# Substitutions in a nanobody against a FeoA family protein

The target was a FeoA family protein from the Terrabacteria group, possibly a single domain of it: MEASAKPLAISLYNMRPGEKGIVAYFNTKDEAIIKKLMAMGVIPGLPIVLEQRFPSFIIKVGRTRAAIDQDIAKTIYVRLTTGK

The starting nanobody, numbered sequentially along its chain, was: QVQLVESGGGLVQPGGSLRLSCAASGSNFIIISSGWYRQAPGKQRELVAHISVNGDTKYADSVKGRFTISRDNAKNTVYLQMNSLKPEDTAVYYCNEKTLRFDPGPPGGWRAYQSWGQGTQVTVSS

The two are predicted to dock like this:
């Protein structure tokens, strides 16, 4: 991995419980998914935490927790924070 | 590119009303949120009203109860109804839109962008 640019974003599906970061972009063409994510407060530029992977993905955005399925989790790309 | 055009500003007496409009145009975008900001001479730009994709609104304390933000999704237009106007409301009013647009990358994806209008003058004076 060449580190000549900004940190890469990873799919939320590949995050571990407890990891957090900033929403970078959505990798989907399905506008219904995008509208659902925005309605939940998942918006590029805002913080997100993955709290649980099993039995379902639980994310925290702002003061709200939400359950999402793995297909939705795959569409969310996150720039992890350094854990500080 | 998303272009924003404000209209509806002008000169009005104290106690009067104006309705500002902000029409968004362009291709392949989805509006995330919209807001009205204002800037008086010599002051910093400040938030006046904001409306989220869910329809949730937020107002500056100085305008609560007098101003109402609303949105017509079919027309990609956000409005600011300004009632009971005071001389202190005199400013240039700007609309701001946060949008999702597809960016081919790399990597490709829907990313957030902000756009600003050029502003419309509101003057409240006797």
């Amino acid at each position: 991995m060449e580190a000549s640019a900004k940190p890469l974003a990873i799919s939320l599906y590949n995050m571990r419980p407890g990891e957090k970061g900033i929403v970078a972009y959505f990798n989907t063409k399905d506008e219904a998914i995008i509208k659902k994510l925005m309605a939940m407060g998942v918006i590029p530029g805002l913080p997100i935490v993955l709290e649980q992977r099993f039995p379902s993905f639980i994310i925290k955005v702002g003061r709200t927790r939400a359950a999402i399925d793995q297909d939705i989790a795959k569409t969310i790309y996150v720039r992890l924070t350094t854990g500080k | 590119q998303v272009q924003l055009v404000e209209s509806g500003g002008g000169l009005v007496q104290p106690g009067g009303s104006l309705r500002l409009s902000c029409a968004a145009s362009g291709s392949n975008f989805i509006i995330i949120s919209s807001g009205w900001y204002r800037q008086a001479p010599g002051k910093q730009r400040e938030l006046v009203a904001h409306i989220s994709v869910n329809g949730d609104t937020k107002y500056a304390d100085s305008v609560k109860g007098r101003f109402t933000i609303s949105r017509d999704n079919a027309k990609n237009t956000v409005y600011l109804q300004m009632n009971s106007l005071k001389p202190e409301d005199t400013a240039v009013y700007y609309c701001n839109e946060k949008t999702l647009r597809f960016d081919p990358g790399p990597p490709g994806g829907w990313r957030a962008y902000q756009s600003w209008g050029q502003g419309t003058q509101v003057t409240v004076s006797s």

All structures and binding effects described here were inferred by computation, not observed in experiments.

Step 1. L100W replaced a CDR3 leucine that lay against the target's Phe26, Met38 and Pro44. Predicted affinity was lower than for the starting design, which remained the parent (the best design so far). The variant could not be placed reliably on the target. Tryptophan may have been too bulky for the space among these three nonpolar residues.

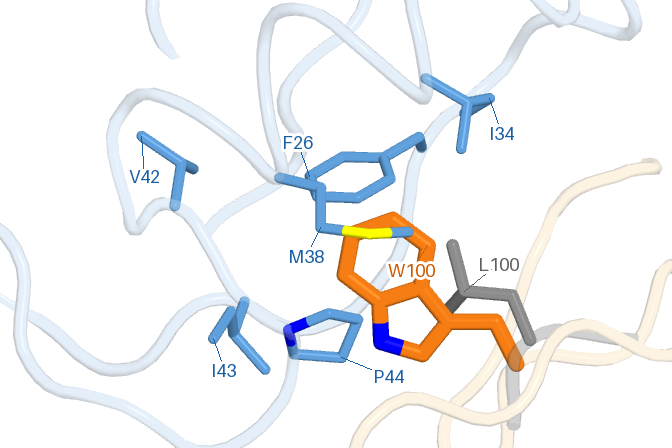
L100W near target Phe26, Met38 and Pro44, with the old side chain gray, the new one orange and target residues blue. Each close-up shows one of several predicted models, with close polar atoms joined by dashes; a bond that most other predictions lack is treated as absent in the text.

Step 2. L100P changed the same leucine, again at the target's Phe26, Met38 and Pro44. In the model, association seemed to deteriorate, and no dependable pose emerged. Proline is shorter and constrains the backbone, so together with step 1 this suggested that the site needed leucine's size and shape as well as its hydrophobicity.

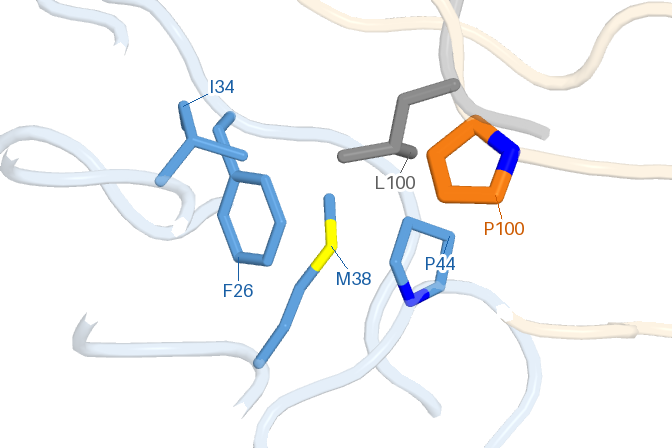
L100P beside target Phe26, Ile34, Met38 and Pro44.

Step 3. W110Y+R111P altered two CDR3 neighbors. Trp110 had packed against the target's Phe26 and Ile34, made a backbone-to-backbone hydrogen bond with Phe26 and bonded to the backbone of Thr28, while Arg111 had rested on target Tyr25. Engagement was predicted to be impaired, and the binding geometry became uncertain. Either the smaller ring or the proline's restriction of the backbone could have been responsible.

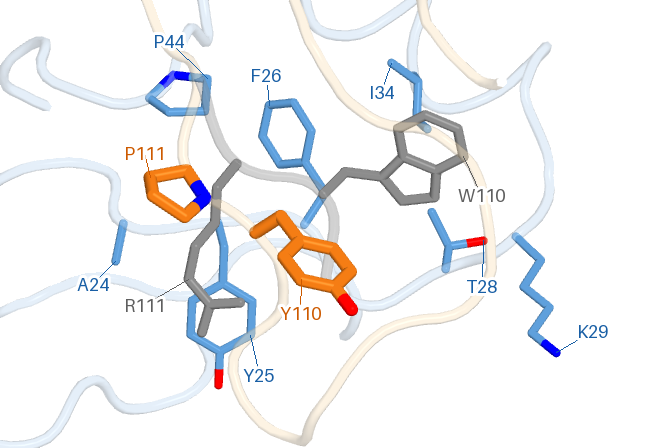
W110Y+R111P laid onto the parent's pose, near target Tyr25, Phe26, Thr28 and Ile34.

Step 4. I32V+W110N shortened a CDR1 isoleucine that touched target Ile43 and replaced the tryptophan at target Phe26, Thr28 and Ile34. The complex was expected to be less stable, and the model settled on no clear arrangement. Asparagine offers little of tryptophan's nonpolar surface, a plausible cause, although the valine's share could not be separated.

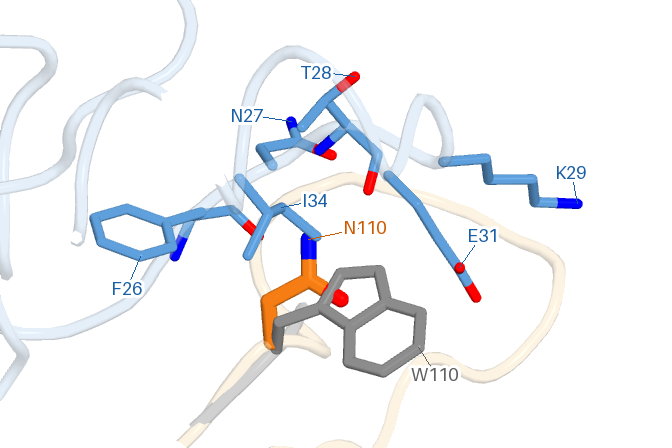
W110N laid onto the parent's pose, near target Phe26, Thr28 and Ile34.

Step 5. N28R changed a CDR1 asparagine that had no consistent contact with the target. The computed effect was favorable, and the variant became the parent. The binder's Arg28 formed a salt bridge with Glu31 on a target helix. Its long, positive side chain probably reached an acidic partner that the short, neutral asparagine had left unused.

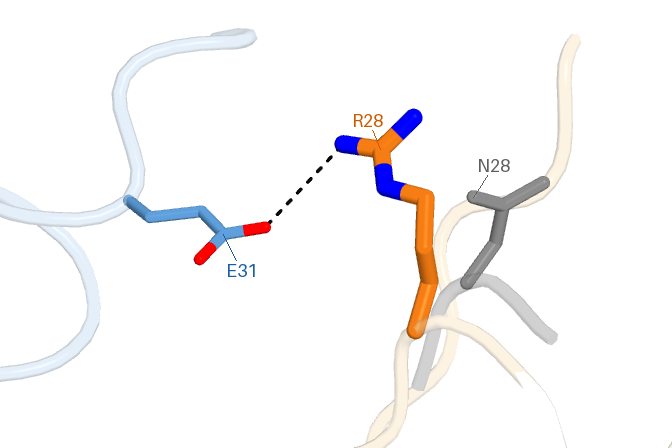
N28R beside target Glu31.

Step 6. P107V replaced a CDR3 proline that sat against Tyr25 on a target strand. With it, predicted binding was reduced, and no trustworthy pose was found. Valine is also small and nonpolar, so the proline may have mattered for how its ring shaped the loop.

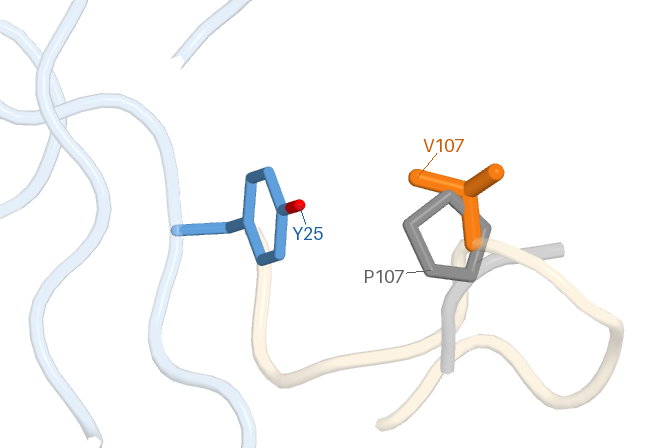
P107V beside target Tyr25.

Step 7. A112P changed a CDR3 alanine in contact with target Pro44. Predicted affinity was similar to the parent's, and the parent was kept. Pro112 still touched Pro44, and the binder's Ile32 shifted from target Ile43 to Pro44, while Leu100 lost its contact with target Met38 and Trp110 its packing on target Phe26. The compact ring was apparently tolerated, with some rearrangement and no net benefit.

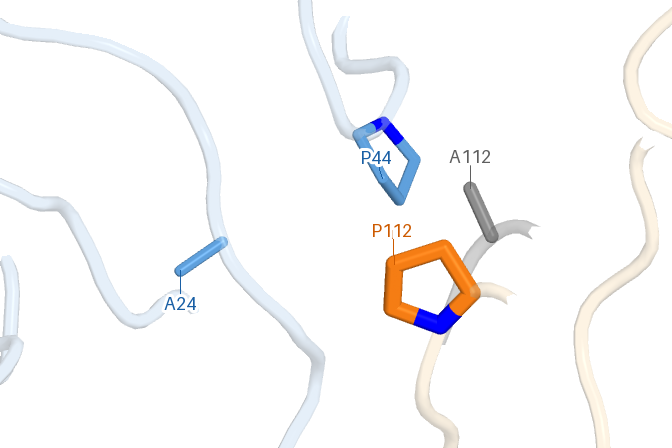
A112P beside target Ala24 and Pro44.

Step 8. A112V put a branched side chain in place of the same alanine at target Pro44. Modelled association seemed to weaken, and the nanobody's placement became unreliable. Since proline had been accepted, size alone was a poor explanation. Valine's branching close to the backbone may have fitted badly.

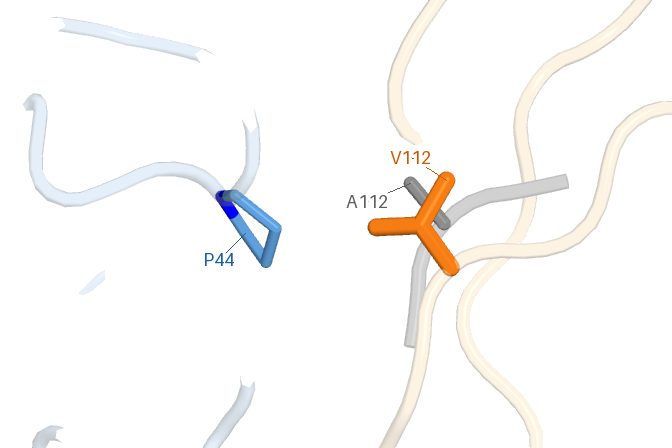
A112V beside target Pro44.

Step 9. W110F replaced the tryptophan, which in this parent touched the target's Phe26, Glu31 and Ile34 and hydrogen-bonded to the backbones of Phe26 and Thr28. Engagement was computed to be impaired. Phe110 kept the backbone bond to Phe26 and touched Lys29, Glu31 and Ile34, but lost the Phe26 packing and the Thr28 bond. The salt bridge from the binder's Arg28 also disappeared. Phenylalanine is smaller and has no ring NH to donate a hydrogen bond, so both features of the indole probably mattered.

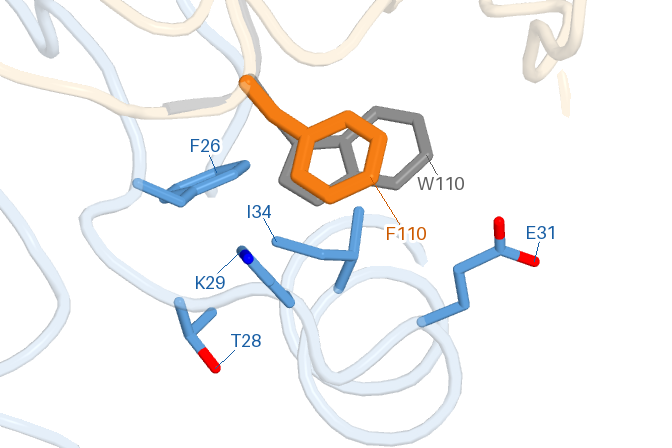
W110F among target Phe26, Thr28, Lys29, Glu31 and Ile34.

Step 10. P107G+R111A trimmed two CDR3 residues that both leaned on target Tyr25. The predicted complex was far less stable, with no credible pose. Stripping both side chains from the tyrosine while making the loop more flexible could explain this, but neither substitution could be blamed alone.

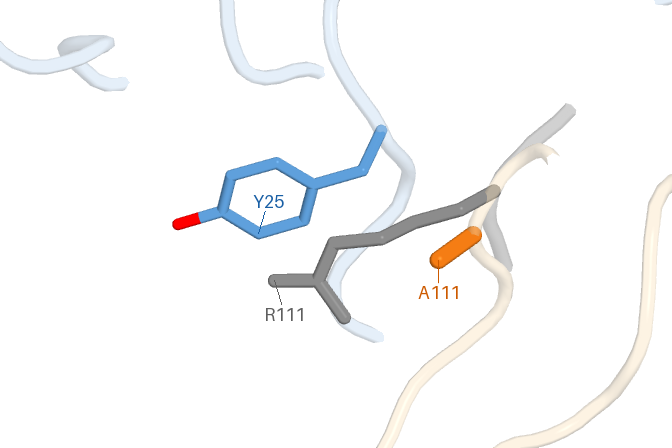
R111A beside target Tyr25.

Step 11. G109T added a side chain to a CDR3 glycine that only grazed the target's Tyr25 and Phe26. The prediction was favorable, and this design became the parent. Thr109 packed against target Tyr25 and Asn27, the binder's Pro107 moved from Tyr25 to Asn27, and Trp110 gained packing on target Thr28. Threonine suits extended backbones and may have steadied the loop while filling space along the target's strand.

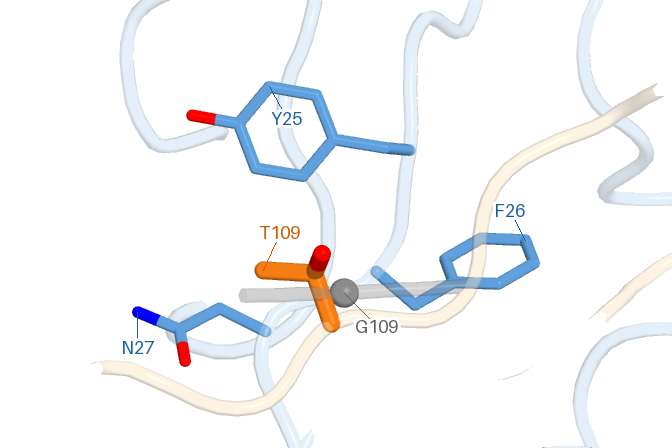
G109T beside target Tyr25, Phe26 and Asn27.

Step 12. I30Y+G108Y changed one residue in CDR1 and one in CDR3. Ile30 had packed against Ile34 and Met38 on the target's helix, while Gly108 had only brushed target Phe26, Asn27 and Thr28. Binding was predicted to be enhanced, and both substitutions were carried forward. Tyr30 kept the isoleucine's contacts and added packing on target Lys35 and a hydrogen bond to Glu31. Tyr108 lay against target Lys29 and made a backbone-to-backbone bond with Thr28, though the binder's Pro107 and Thr109 no longer packed on Asn27. Tyrosine's broad ring and hydroxyl plausibly suited these partly nonpolar, partly charged surfaces, but the gain belonged to the pair.

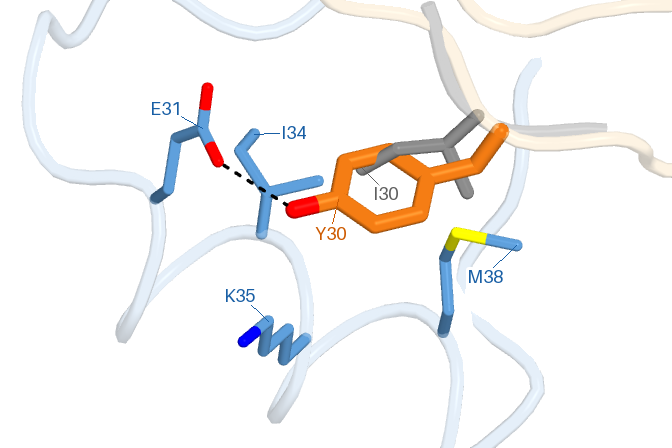
I30Y beside target Glu31, Ile34, Lys35 and Met38.

Step 13. R28D reversed the charge of the binder residue that formed the salt bridge with target Glu31. Computed affinity was lower than the parent's. Asp28 made no lasting contact with the target. A short, negative side chain could not pair with the glutamate and may have been repelled, which supported the interpretation of step 5.

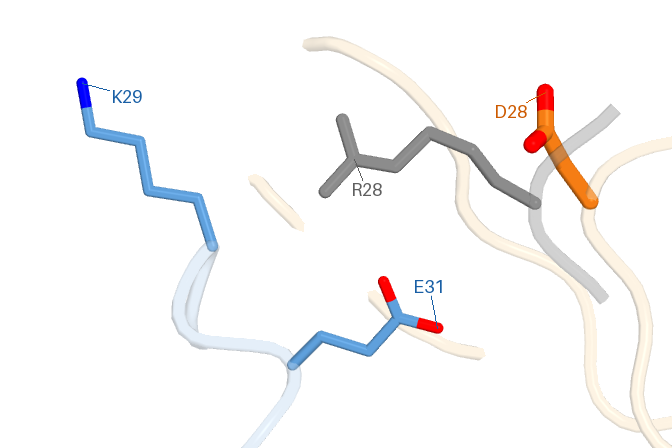
R28D near target Lys29 and Glu31.

Step 14. W110L replaced the tryptophan, which by now packed against the target's Phe26, Thr28, Glu31 and Ile34 and retained both hydrogen bonds. In the prediction, association seemed to deteriorate sharply, and the pose could not be established. Leucine is hydrophobic but lacks the indole's flat surface and NH, so, as in step 9, nonpolar character alone appeared insufficient.

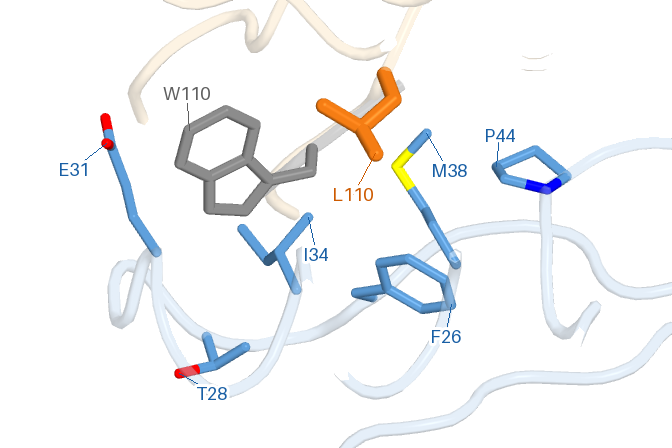
W110L among target Phe26, Thr28, Glu31 and Ile34.

Step 15. P107G+Y108G replaced a proline that now just skimmed target Asn27 and the tyrosine that touched target Lys29 and bonded to Thr28. Modelled engagement was impaired. Gly107 made only glancing contacts with Asn27, Thr28 and Lys29. Gly108 lost the Lys29 packing but kept the backbone bond to Thr28, so that bond did not require tyrosine. The missing ring, a looser loop or both may have caused the decline.

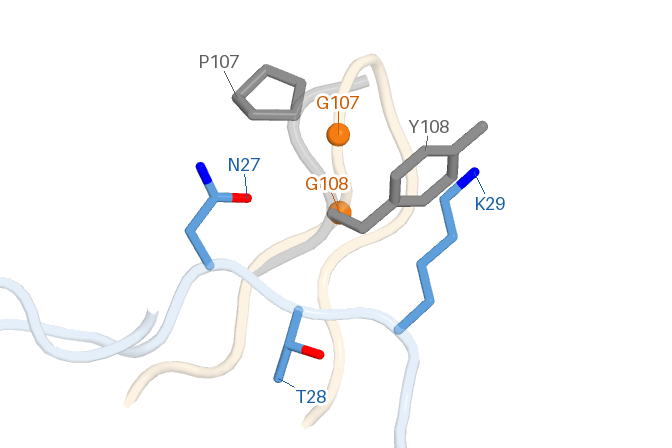
P107G+Y108G beside target Asn27, Thr28 and Lys29.

Step 16. Y30S+R111Y changed the tyrosine spanning the target's Glu31, Ile34, Lys35 and Met38, along with the arginine on target Tyr25. The complex was expected to be much less stable. Ser30 scarcely reached Met38, and Tyr111 hardly met Tyr25. The binder's Tyr108 gained packing on target Thr28, but Lys98 lost its hydrogen bond to the backbone of target Pro44, and Ala112 lost its contact there. Serine was probably too short to cover the helix, although either substitution could have contributed.

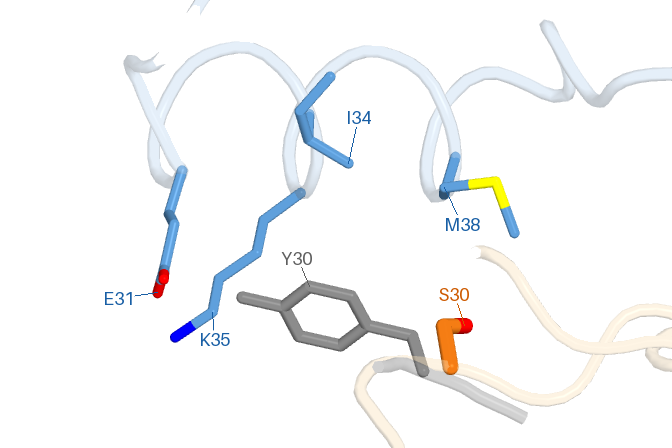
Y30S beside target Glu31, Ile34, Lys35 and Met38.

Step 17. R28L+T109F replaced the arginine paired with target Glu31 and the threonine on target Tyr25. The computed effect was strongly unfavorable. Leu28 made only marginal contact with Glu31, and while Phe109 packed against target Tyr25 and Asn27, the binder's Arg111 lost its contact with Tyr25. The missing salt bridge probably hurt, as in step 13, and the larger ring may also have crowded out Arg111.

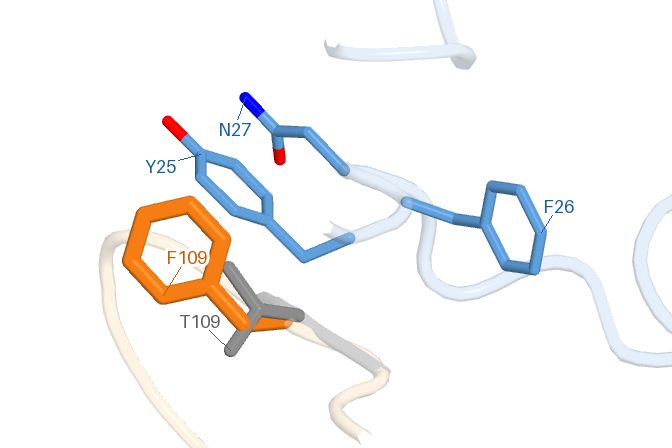
T109F beside target Tyr25, Phe26 and Asn27.

The best design overall came from step 12 and carried N28R+I30Y+G108Y+G109T. It was predicted to bind far better than the starting nanobody, with a confidently modelled interface. Its sequence was: QVQLVESGGGLVQPGGSLRLSCAASGSRFYIISSGWYRQAPGKQRELVAHISVNGDTKYADSVKGRFTISRDNAKNTVYLQMNSLKPEDTAVYYCNEKTLRFDPGPPYTWRAYQSWGQGTQVTVSS

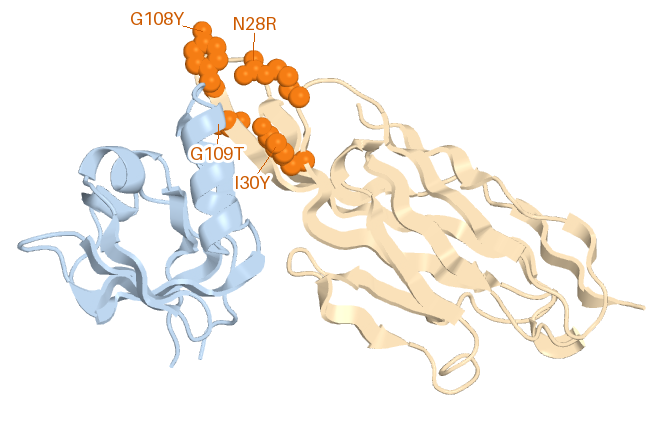
The final complex, with the target pale blue, the binder pale orange and side chains that differ from the start shown as orange spheres.

For this target, the predictions favored a CDR3 that paired its backbone with the strand at target Phe26 and Thr28 and held tryptophan at position 110, where it packed and hydrogen-bonded at once. They favored leucine at binder position 100 for the target's nonpolar Phe26, Met38 and Pro44, and threonine over glycine at 109, beside target Tyr25. The best design also had Tyr108 on target Lys29, Arg111 on Tyr25, Val53 on Ile43, and Lys98 and Ala112 at Pro44, although of these only position 112 was varied alone. Against the target's helix, the predictions favored a long, positive side chain at binder position 28 to pair with Glu31. Tyrosine at 30, introduced together with Tyr108, covered target Ile34, Lys35 and Met38 and also bonded to Glu31.

The predictions argued against smaller residues at binder position 110, tryptophan or proline at 100, valine at 107 or 112, and a negative charge at 28. Every variant that replaced Pro107 or Arg111 also fared worse, though usually alongside a second substitution. Overall, they favored keeping the existing CDR3 anchors and adding contacts around them, especially where the binder had made little contact before.